Side-chain choices for an antibody Fv against a DUF4258 domain-containing protein

How does an antibody hold a surface that mixes positive charge, negative charge and nonpolar side chains? That is the problem posed by this site on a DUF4258 domain-containing protein. Its loops carry acidic and basic residues, its strands offer aliphatic and aromatic ones, and any polar group that the antibody covers gives up some of its water.

The target sequence: MSNYCFSLHALSMAQERDISHEWIRKTIENPDYTELREDGTMHYISAIPERKGKFLRVIINPSVQPQRIITVFFDRRVQK

The starting Fv: VH: QITLKESGPTLVKPTQTLTLTCTVSGFSLEFYEVHWIRQPPGKALEWLGVIFILGKTKYNAAFMSRLTITKDNSKNQVVLTMNNMDPVDTATYYCARLTDPDDDSSYWGQGTLVTVSS VL: DIQMTQSPSSLSASVGDRVTITCKASQDIRFYLAWYQQKPGKAPKLLIYDGTNRATGVPDRFSGSGYGTDFTFTISSLQPEDIATYFCQQPYSYPYTFGQGTKLEIK

Folding the sequences together gives this model.
């Protein structure tokens, strides 16, 4: 996590959506899936057991230092 | 309140360049992508392209040789530029924020009719 | 490109009728299917996203079903204000594509 920083938007979304910083950390460090999108963003995705296995998506701008967490949300479109 | 509004000329001559500006409010272009979509009179909608949150673009191959989408996050503006306009390009042009995984709505501008004729 | 084939192209029904419109994708789009309502001179209004989910503020009489290539949109009890053109849209892959629409009339 020391190589990452939150945007103000990501902090607001985590609070609004009741997403713990621990879930975000675990999703970045040990994701179930990763995607490098053609828009340049890196996506980390993991099921969260405390939320009945809903998938948390963490979207990051990897092209800045520290890497910036852009937003976080539960992605209803992820299968598995 | 989330809004998008298209502005620009409503009449363009053949071969001229169309420039349309989408002004957004209620959300930041740093966190949401914006699409351009047009509808020729009486016809189906046609997707033109998208500008992503980090500024990369994707264009419909049918238009990509003459289409440019840019944005200015600080001005809340997304700009469509389409070169070499032809009467077949007469359509209502929309900018839209389409459904995201974190949102169960889509938001469209009211649209602007662009007529291409002599 | 993924072609969206919609049927019927027009439909006439009475108030209270059950109305069904279908949309077929030329290849598998999983659940990535939206249904829109468009009235003359207005921007499209999202009714259904992800094949089955009602958008915010959309009445219960509107529903969607399907997965893969075959999708169905239903109005359970047609109301006078439902006169519009309805069309499907796939946001599965670029370019996003739209059905040609179904013009719904009350008769």
């Amino acid at each position: 996590m020391s190589n990452y920083c939150f945007s103000l938007h990501a902090l607001s979304m985590a609070q609004e959506r009741d997403i713990s910083h621990e879930w975000i950390r675990k999703t970045i460090e040990n994701p179930d899936y990763t995607e490098l999108r053609e828009d340049g963003t890196m996506h980390y995705i993991s099921a969260i057991p405390e939320r009945k296995g809903k998938f948390l998506r963490v979207i990051i701008n990897p092209s800045v230092q520290p890497q910036r967490i852009i937003t976080v949300f539960f992605d209803r479109r992820v299968q598995k | 309140q989330i809004t998008l509004k298209e502005s620009g000329p409503t009449l363009v001559k053949p071969t001229q360049t169309l420039t349309l500006t989408c002004t957004v409010s209620g959300f930041s272009l740093e966190f949401y992508e914006v699409h351009w979509i047009r509808q020729p009179p009486g016809k189906a909608l046609e997707w033109l392209g998208v500008i992503f949150i980090l500024g990369k673009t994707k264009y419909n191959a049918a238009f990509m040789s003459r289409l440019t989408i840019t944005k200015d996050n600080s001005k809340n503006q997304v700009v469509l530029t389409m070169n070499n306009m032809d009467p077949v390009d007469t359509a209502t042009y929309y900018c839209a924020r389409l459904t995201d995984p974190d949102d169960d709505s889509s938001y469209w501008g009211q649209g602007t009719l662009v007529t291409v004729s002599s | 490109d993924i072609q969206m084939t919609q049927s019927p192209s027009s439909l006439s029904a009475s108030v209270g009728d059950r109305v069904t419109i279908t949309c077929k994708a030329s290849q598998d789009i999983r659940f990535y299917l939206a249904w829109y309502q468009q009235k003359p001179g207005k921007a499209p209004k999202l009714l259904i996203y992800d094949g089955t989910n009602r958008a915010t503020g959309v009445p219960d009489r509107f529903s969607g079903s399907g997965y893969g290539t075959d999708f169905t949109f239903t109005i359970s009890s047609l109301q006078p204000e439902d006169i519009a053109t309805y069309f499907c849209q796939q946001p599965y892959s670029y370019p996003y594509t739209f059905g040609q629409g179904t013009k719904l009339e009350i008769k």

Every structure and outcome here is computed, and none comes from a measurement. Binder residues are marked HC for the heavy chain or LC for the light chain, and unmarked residues belong to the target. Numbering is sequential along each chain shown and follows no antibody scheme.

Candidate 1. HC Lys58, in CDR-H2, forms a salt bridge with Glu38 on a target loop. Should we expect any binding penalty from HC K58S?

Prediction: Yes, a penalty. The serine variant has no reliable modelled pose, so its contacts cannot be described. A short, neutral side chain presumably cannot replace the charge pair. We keep the starting design.

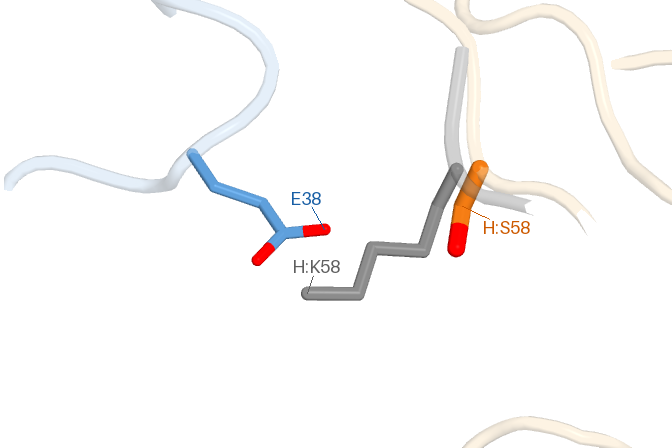
HC K58S beside Glu38, with the old side chain in gray, the new one in orange and the target residue in blue. Each close-up shows one of several predicted models, with close polar atoms joined by dashes; the discussion ignores those that don't recur across predictions.

Candidate 2. LC Pro91, in CDR-L3, makes no consistent contact with the target. Is LC P91D likely to be worth synthesizing if our goal is tighter binding?

Prediction: Yes, likely worth it. The aspartate forms a salt bridge with Arg77, and the gain probably comes from giving that arginine another acidic partner. This becomes the best design so far.

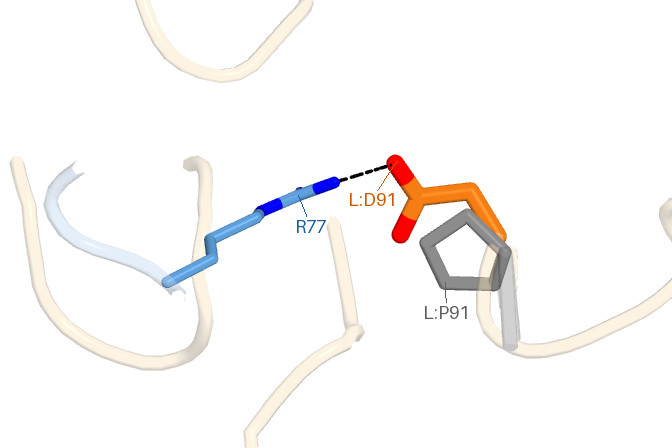
LC P91D with target Arg77.

Candidate 3. LC Arg30 grazes Arg77, the framework residue LC Tyr49 rests against Arg76, and LC Asp50 in CDR-L2 forms salt bridges with both target arginines. Do we expect LC R30G, LC Y49V and LC D50S together to keep, gain or lose binding?

Prediction: Likely to lose binding. The glycine has no lasting contact, and the valine and serine only brush Arg77. HC Asp104 picks up a salt bridge to Arg76, but HC Asp100 loses its backbone hydrogen bond there. Removing the double salt bridge is a plausible cause, though the three effects cannot be separated. None is kept.

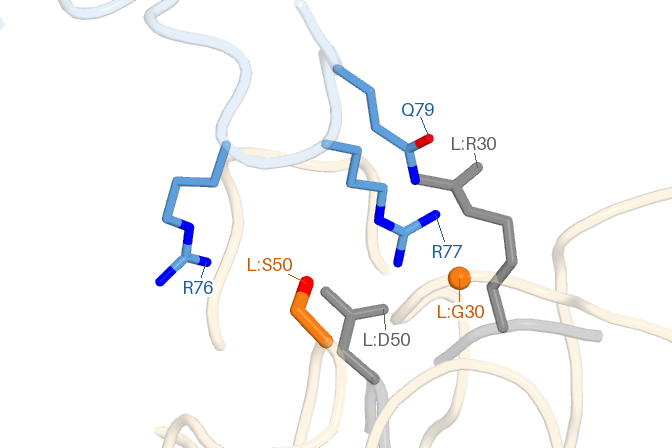
LC D50S and LC R30G with target Arg76, Arg77 and Gln79.

Candidate 4. LC Phe31, in CDR-L1, lies against Arg77. Is LC F31Y tolerated without loss of predicted affinity?

Prediction: No, computed affinity falls. The tyrosine still lies against Arg77 and adds a hydrogen bond to its backbone, so the contacts do not explain the loss. Perhaps taking the hydroxyl out of water costs more than the bond repays. Phenylalanine stays.

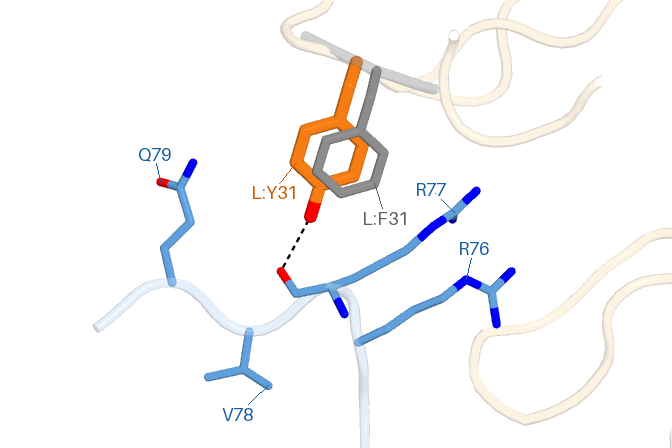
LC F31Y beside the target stretch from Arg76 to Gln79.

Candidate 5. HC Phe52 leans on Asp39, HC Asp100 makes a backbone hydrogen bond to Arg76, and LC Phe31 touches Arg77. Is any binding penalty expected from combining HC F52P, HC D100Y and LC F31R?

Prediction: Yes, a large one. The proline loses hold of Asp39, the new arginine only skims Arg76, and HC Ile53 and HC Lys56 lose contact with Thr41 and Asp39, respectively. The tyrosine hydrogen-bonds to Asp75 and meets Arg77, apparently without making up the difference. A disturbed CDR-H2 and added positive charge near the target's arginines may both contribute. We set all three aside.

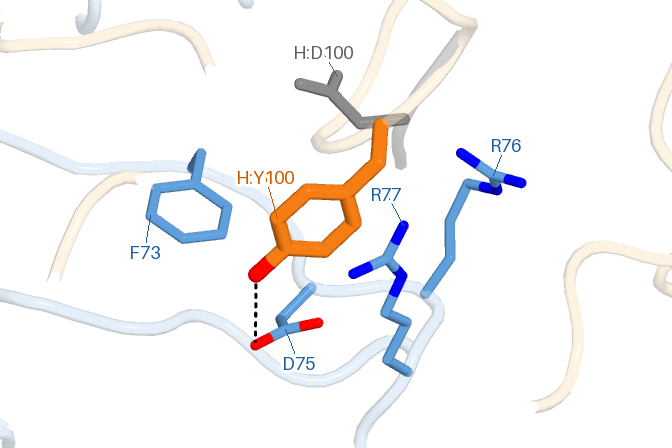
HC D100Y near target Phe73, Asp75, Arg76 and Arg77, with the old binder laid onto the new pose.

Candidate 6. HC Tyr32, in CDR-H1, touches His9 on a target helix. Would we expect HC Y32V to be worth making for tighter binding?

Prediction: Probably not; modelled binding looks about the same. The valine makes no stable contact, and neighbouring HC Phe31 loses touch with Ser7, which suggests that these contacts contribute little. The tyrosine is retained.

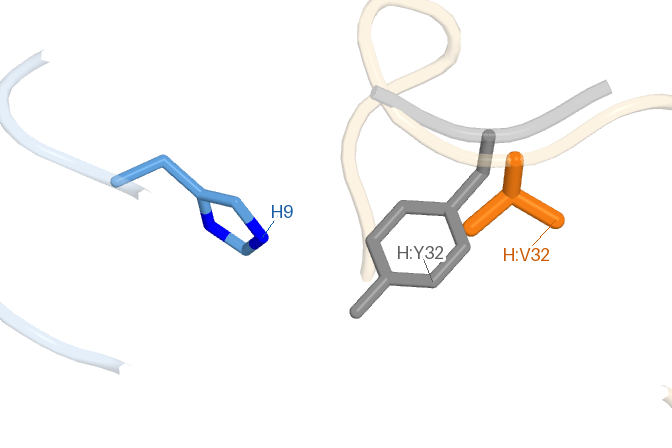
HC Y32V with target His9.

Candidate 7. HC Pro101, in CDR-H3, sits against Phe73, Asp75 and Arg77 and makes a backbone hydrogen bond to Arg76. Is HC P101A expected to keep, gain or lose binding?

Prediction: Likely to gain binding. Alanine preserves all of those contacts except Asp75. Meanwhile HC Asp100 gains a salt bridge to Arg77, and LC Asp50 settles against Arg76. A smaller, less constrained residue may let the surrounding acids fit the arginines better. HC P101A joins LC P91D in the best design so far.

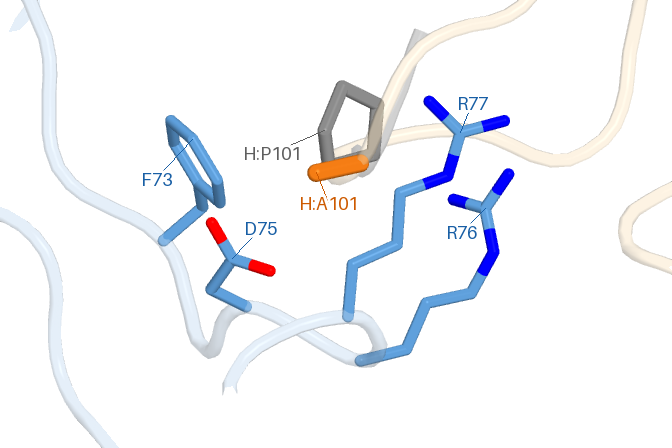
HC P101A with target Phe73, Asp75, Arg76 and Arg77.

Candidate 8. HC Tyr32 touches His9, LC Tyr49 touches Arg76, and HC Ala101 meets Phe73 and Arg77 while hydrogen-bonding to Arg76. Are HC Y32A, HC A101M and LC Y49W tolerated together without loss of modelled affinity?

Prediction: No, affinity is expected to drop. The new alanine leaves His9, while the tryptophan stays on Arg76. The methionine reaches Arg57, Phe73 and Asp75 but lacks the backbone hydrogen bond. Salt bridges from HC Asp100 to Arg77 and from LC Asp50 to Arg76 also disappear. Either bulky replacement could be crowding this network. The set is dropped.

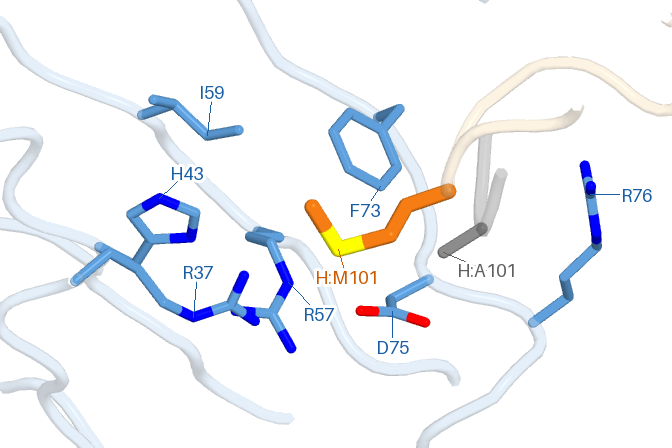
HC A101M among target residues including Arg57, Phe73, Asp75 and Arg76.

Candidate 9. HC Ala101 still sits against Phe73 and Arg77, with its backbone hydrogen bond to Arg76. Any predicted binding penalty from HC A101Q alone?

Prediction: Yes, a severe one. No dependable pose emerges, so there are no contacts to interpret. Alanine outranks both proline and glutamine, and methionine was part of a losing combination, so we may infer that space here is limited. Alanine stays.

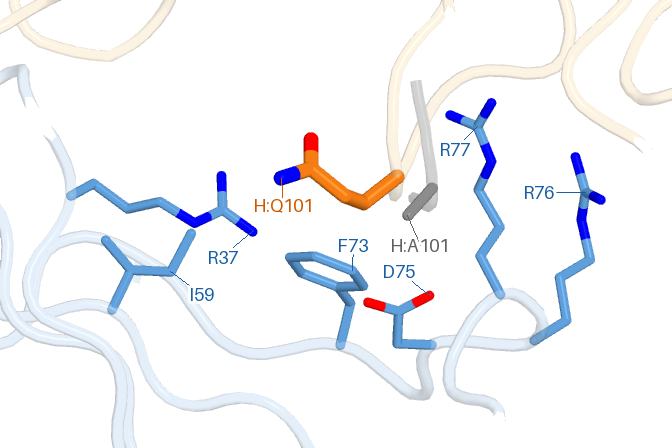
HC A101Q with nearby target residues including Phe73, Asp75, Arg76 and Arg77.

Candidate 10. LC Phe31 rests on Arg77. Is LC F31R, on its own, likely to be worth synthesizing for tighter binding?

Prediction: No, it probably binds far worse. The arginine keeps contact with Arg77 and hydrogen-bonds to the backbone of Arg76 and Arg77. However, HC Asp100 loses its salt bridge to Arg77, and LC Asp50 no longer presses against Arg76. A positive charge beside this basic loop probably costs more than the hydrogen bonds return. The substitution is not kept.

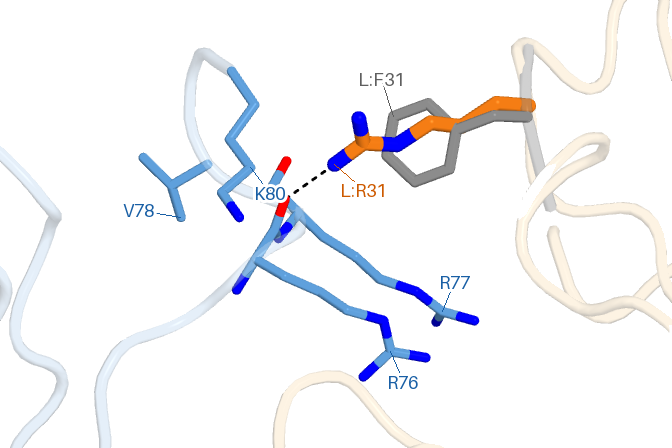
LC F31R with target Arg76, Arg77, Val78 and Lys80.

Candidate 11. HC Lys58 pairs with Glu38. Should we expect HC K58E to keep, gain or lose binding?

Prediction: Likely to lose a great deal. The glutamate puts a negative charge close to Glu38, and LC Asp50 also loses its packing against Arg76. Serine and glutamate fit one explanation: the first removes an attraction, and the second replaces it with repulsion. Lysine remains.

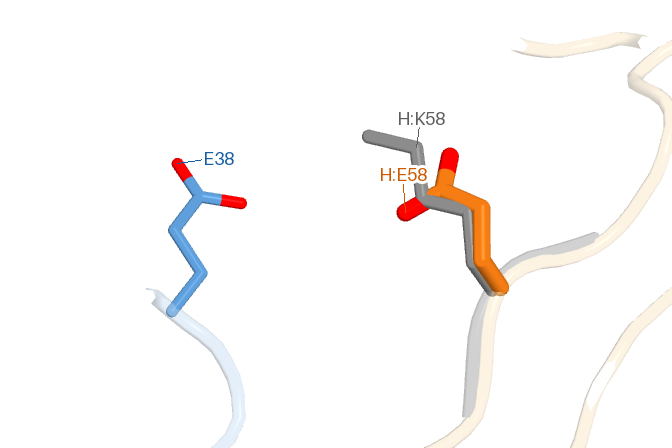
HC K58E with target Glu38.

Candidate 12. HC Phe31 covers Ser7, His9 and Ile70, LC Arg30 now hydrogen-bonds to Gln79, and LC Tyr32 lies against Arg77. Can the design take HC F31T, LC R30N and LC Y32D without losing predicted affinity?

Prediction: No, computed affinity falls sharply. The threonine reaches only His9, and neither LC replacement holds a contact. HC Asp100 loses its bonds to Arg76 and Arg77, HC Asp102 loses its salt bridge to Arg17, and HC Glu33 ends up near the like-charged Asp39. Removing two aromatic rings may unseat the interface, although no single substitution can be blamed. All are discarded.

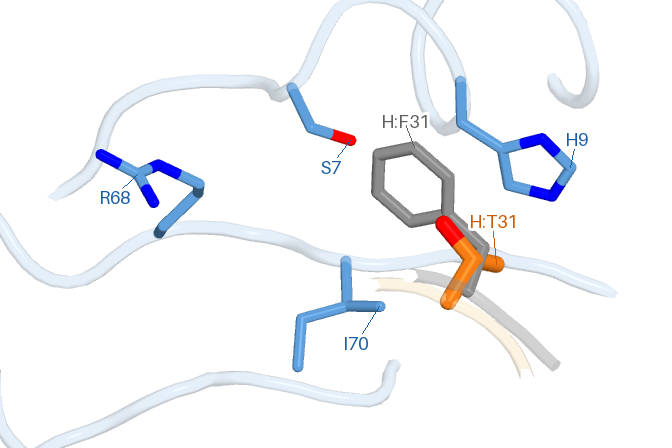
HC F31T with target Ser7, His9, Arg68 and Ile70.

Candidate 13. LC Asp50 lies against Arg76 and Arg77 and forms salt bridges with both. Does LC D50Q carry any expected binding penalty?

Prediction: Yes, a heavy one. The variant cannot be placed on the target with confidence. Glutamine can make hydrogen bonds, but it is longer and uncharged, so the likeliest cause is the missing carboxylate beside the two arginines. We keep aspartate.

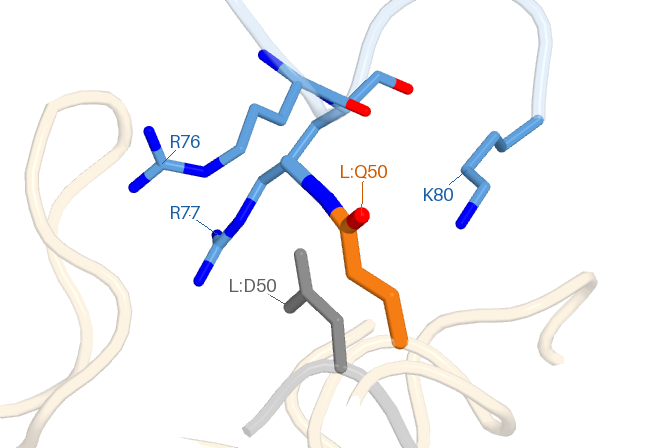
LC D50Q with target Arg76, Arg77 and Lys80.

Candidate 14. HC Phe31 contacts Ser7, His9 and Ile70, while LC Tyr32 flanks Arg77 and LC Asp91 pairs with its charge. Is a variant with HC F31W, LC Y32E and LC D91W likely to be worth making for tighter binding?

Prediction: No, it is expected to bind much worse. Its pose is too uncertain to read. Two partners of Arg77 are replaced and two large rings are introduced, so either lost interactions or crowding could be responsible. None goes forward.

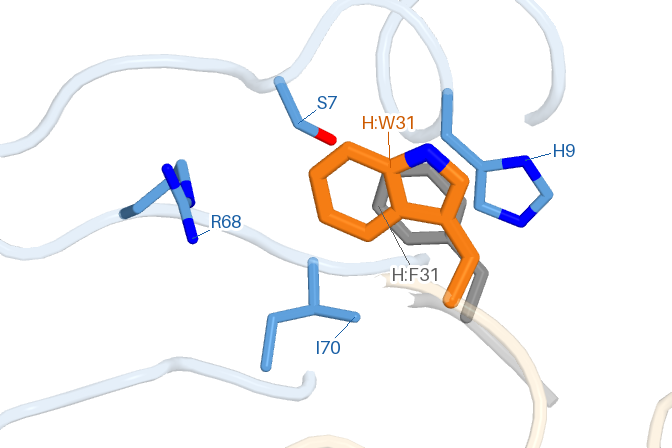
HC F31W with target Ser7, His9, Arg68 and Ile70.

Candidate 15. HC Asp104, in CDR-H3, has no persistent contact with the target. What do we expect of HC D104P: binding kept, gained or lost?

Prediction: Likely gained. The proline only brushes Arg76. Elsewhere HC Asp100 loses its salt bridge to Arg77, HC Ala101 its contact with Arg77, and HC Asp103 its backbone hydrogen bond to Arg76. These changes do not account for the gain; possibly proline steadies a useful loop shape. HC D104P enters the best design so far.

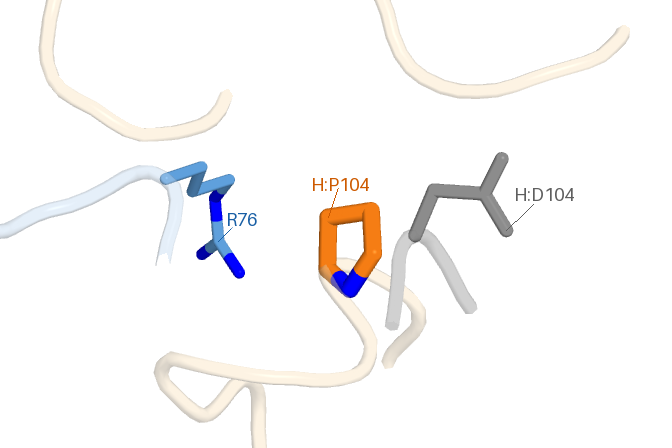
HC D104P with target Arg76.

Candidate 16. HC Phe31 covers Ser7, His9 and Ile70, HC Asp102 pairs with Arg17 and touches Phe73, and LC Phe31 lies against Arg77 and Gln79. Are HC F31Y, HC D102E and LC F31V tolerated without loss of predicted affinity?

Prediction: Yes, and computed affinity even improves. The tyrosine preserves the old ring's contacts. The glutamate keeps the salt bridge, lies against Arg17 and Phe73, and adds a hydrogen bond to Thr71. The valine meets Lys80, as does LC Tyr67, while LC Arg30 hydrogen-bonds to the Lys80 backbone and LC Asp50 gains packing against Arg77. The longer acid and the contacts around Lys80 may both help, but the credit belongs to the set. All three are carried forward.

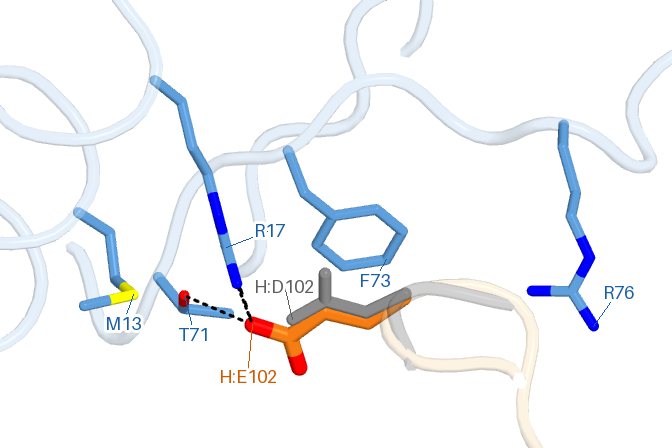
HC D102E with target Met13, Arg17, Thr71, Phe73 and Arg76.

Candidate 16 is the best design overall. It carries HC F31Y, HC P101A, HC D102E, HC D104P, LC F31V and LC P91D, has a confidently modelled interface, and is predicted to bind far better than the start.

Its sequence: VH: QITLKESGPTLVKPTQTLTLTCTVSGFSLEYYEVHWIRQPPGKALEWLGVIFILGKTKYNAAFMSRLTITKDNSKNQVVLTMNNMDPVDTATYYCARLTDAEDPSSYWGQGTLVTVSS VL: DIQMTQSPSSLSASVGDRVTITCKASQDIRVYLAWYQQKPGKAPKLLIYDGTNRATGVPDRFSGSGYGTDFTFTISSLQPEDIATYFCQQDYSYPYTFGQGTKLEIK

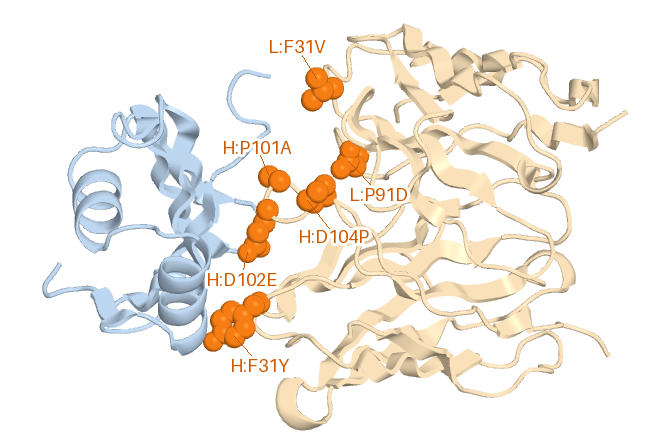
The whole final complex, with the target in pale blue, the binder in pale orange and the side chains that differ from the start as orange spheres.

So what does this target want from a binder? The predictions chiefly favor well-placed complementary charges: aspartate at LC 50 for Arg76 and Arg77, aspartate at LC 91 for Arg77, and lysine at HC 58 for Glu38. In CDR-H3 they favor a small residue, alanine, at HC 101 and proline at HC 104.

With less certainty, because these positions change only in combinations, they favor an acid at HC 102 facing Arg17, a nonpolar or aromatic contact with Asp39 such as phenylalanine supplies at HC 52, tyrosine or phenylalanine at HC 31 over His9 and Ile70, and tyrosine at LC 32 beside Arg77. The ring at HC 32 appears dispensable, and LC 31 seems best kept nonpolar.

The predictions disfavor neutralizing LC 50 or HC 58, placing an acid opposite Glu38, putting a long side chain at HC 101, and adding a hydroxyl or a positive charge at LC 31, even when it brings a new hydrogen bond.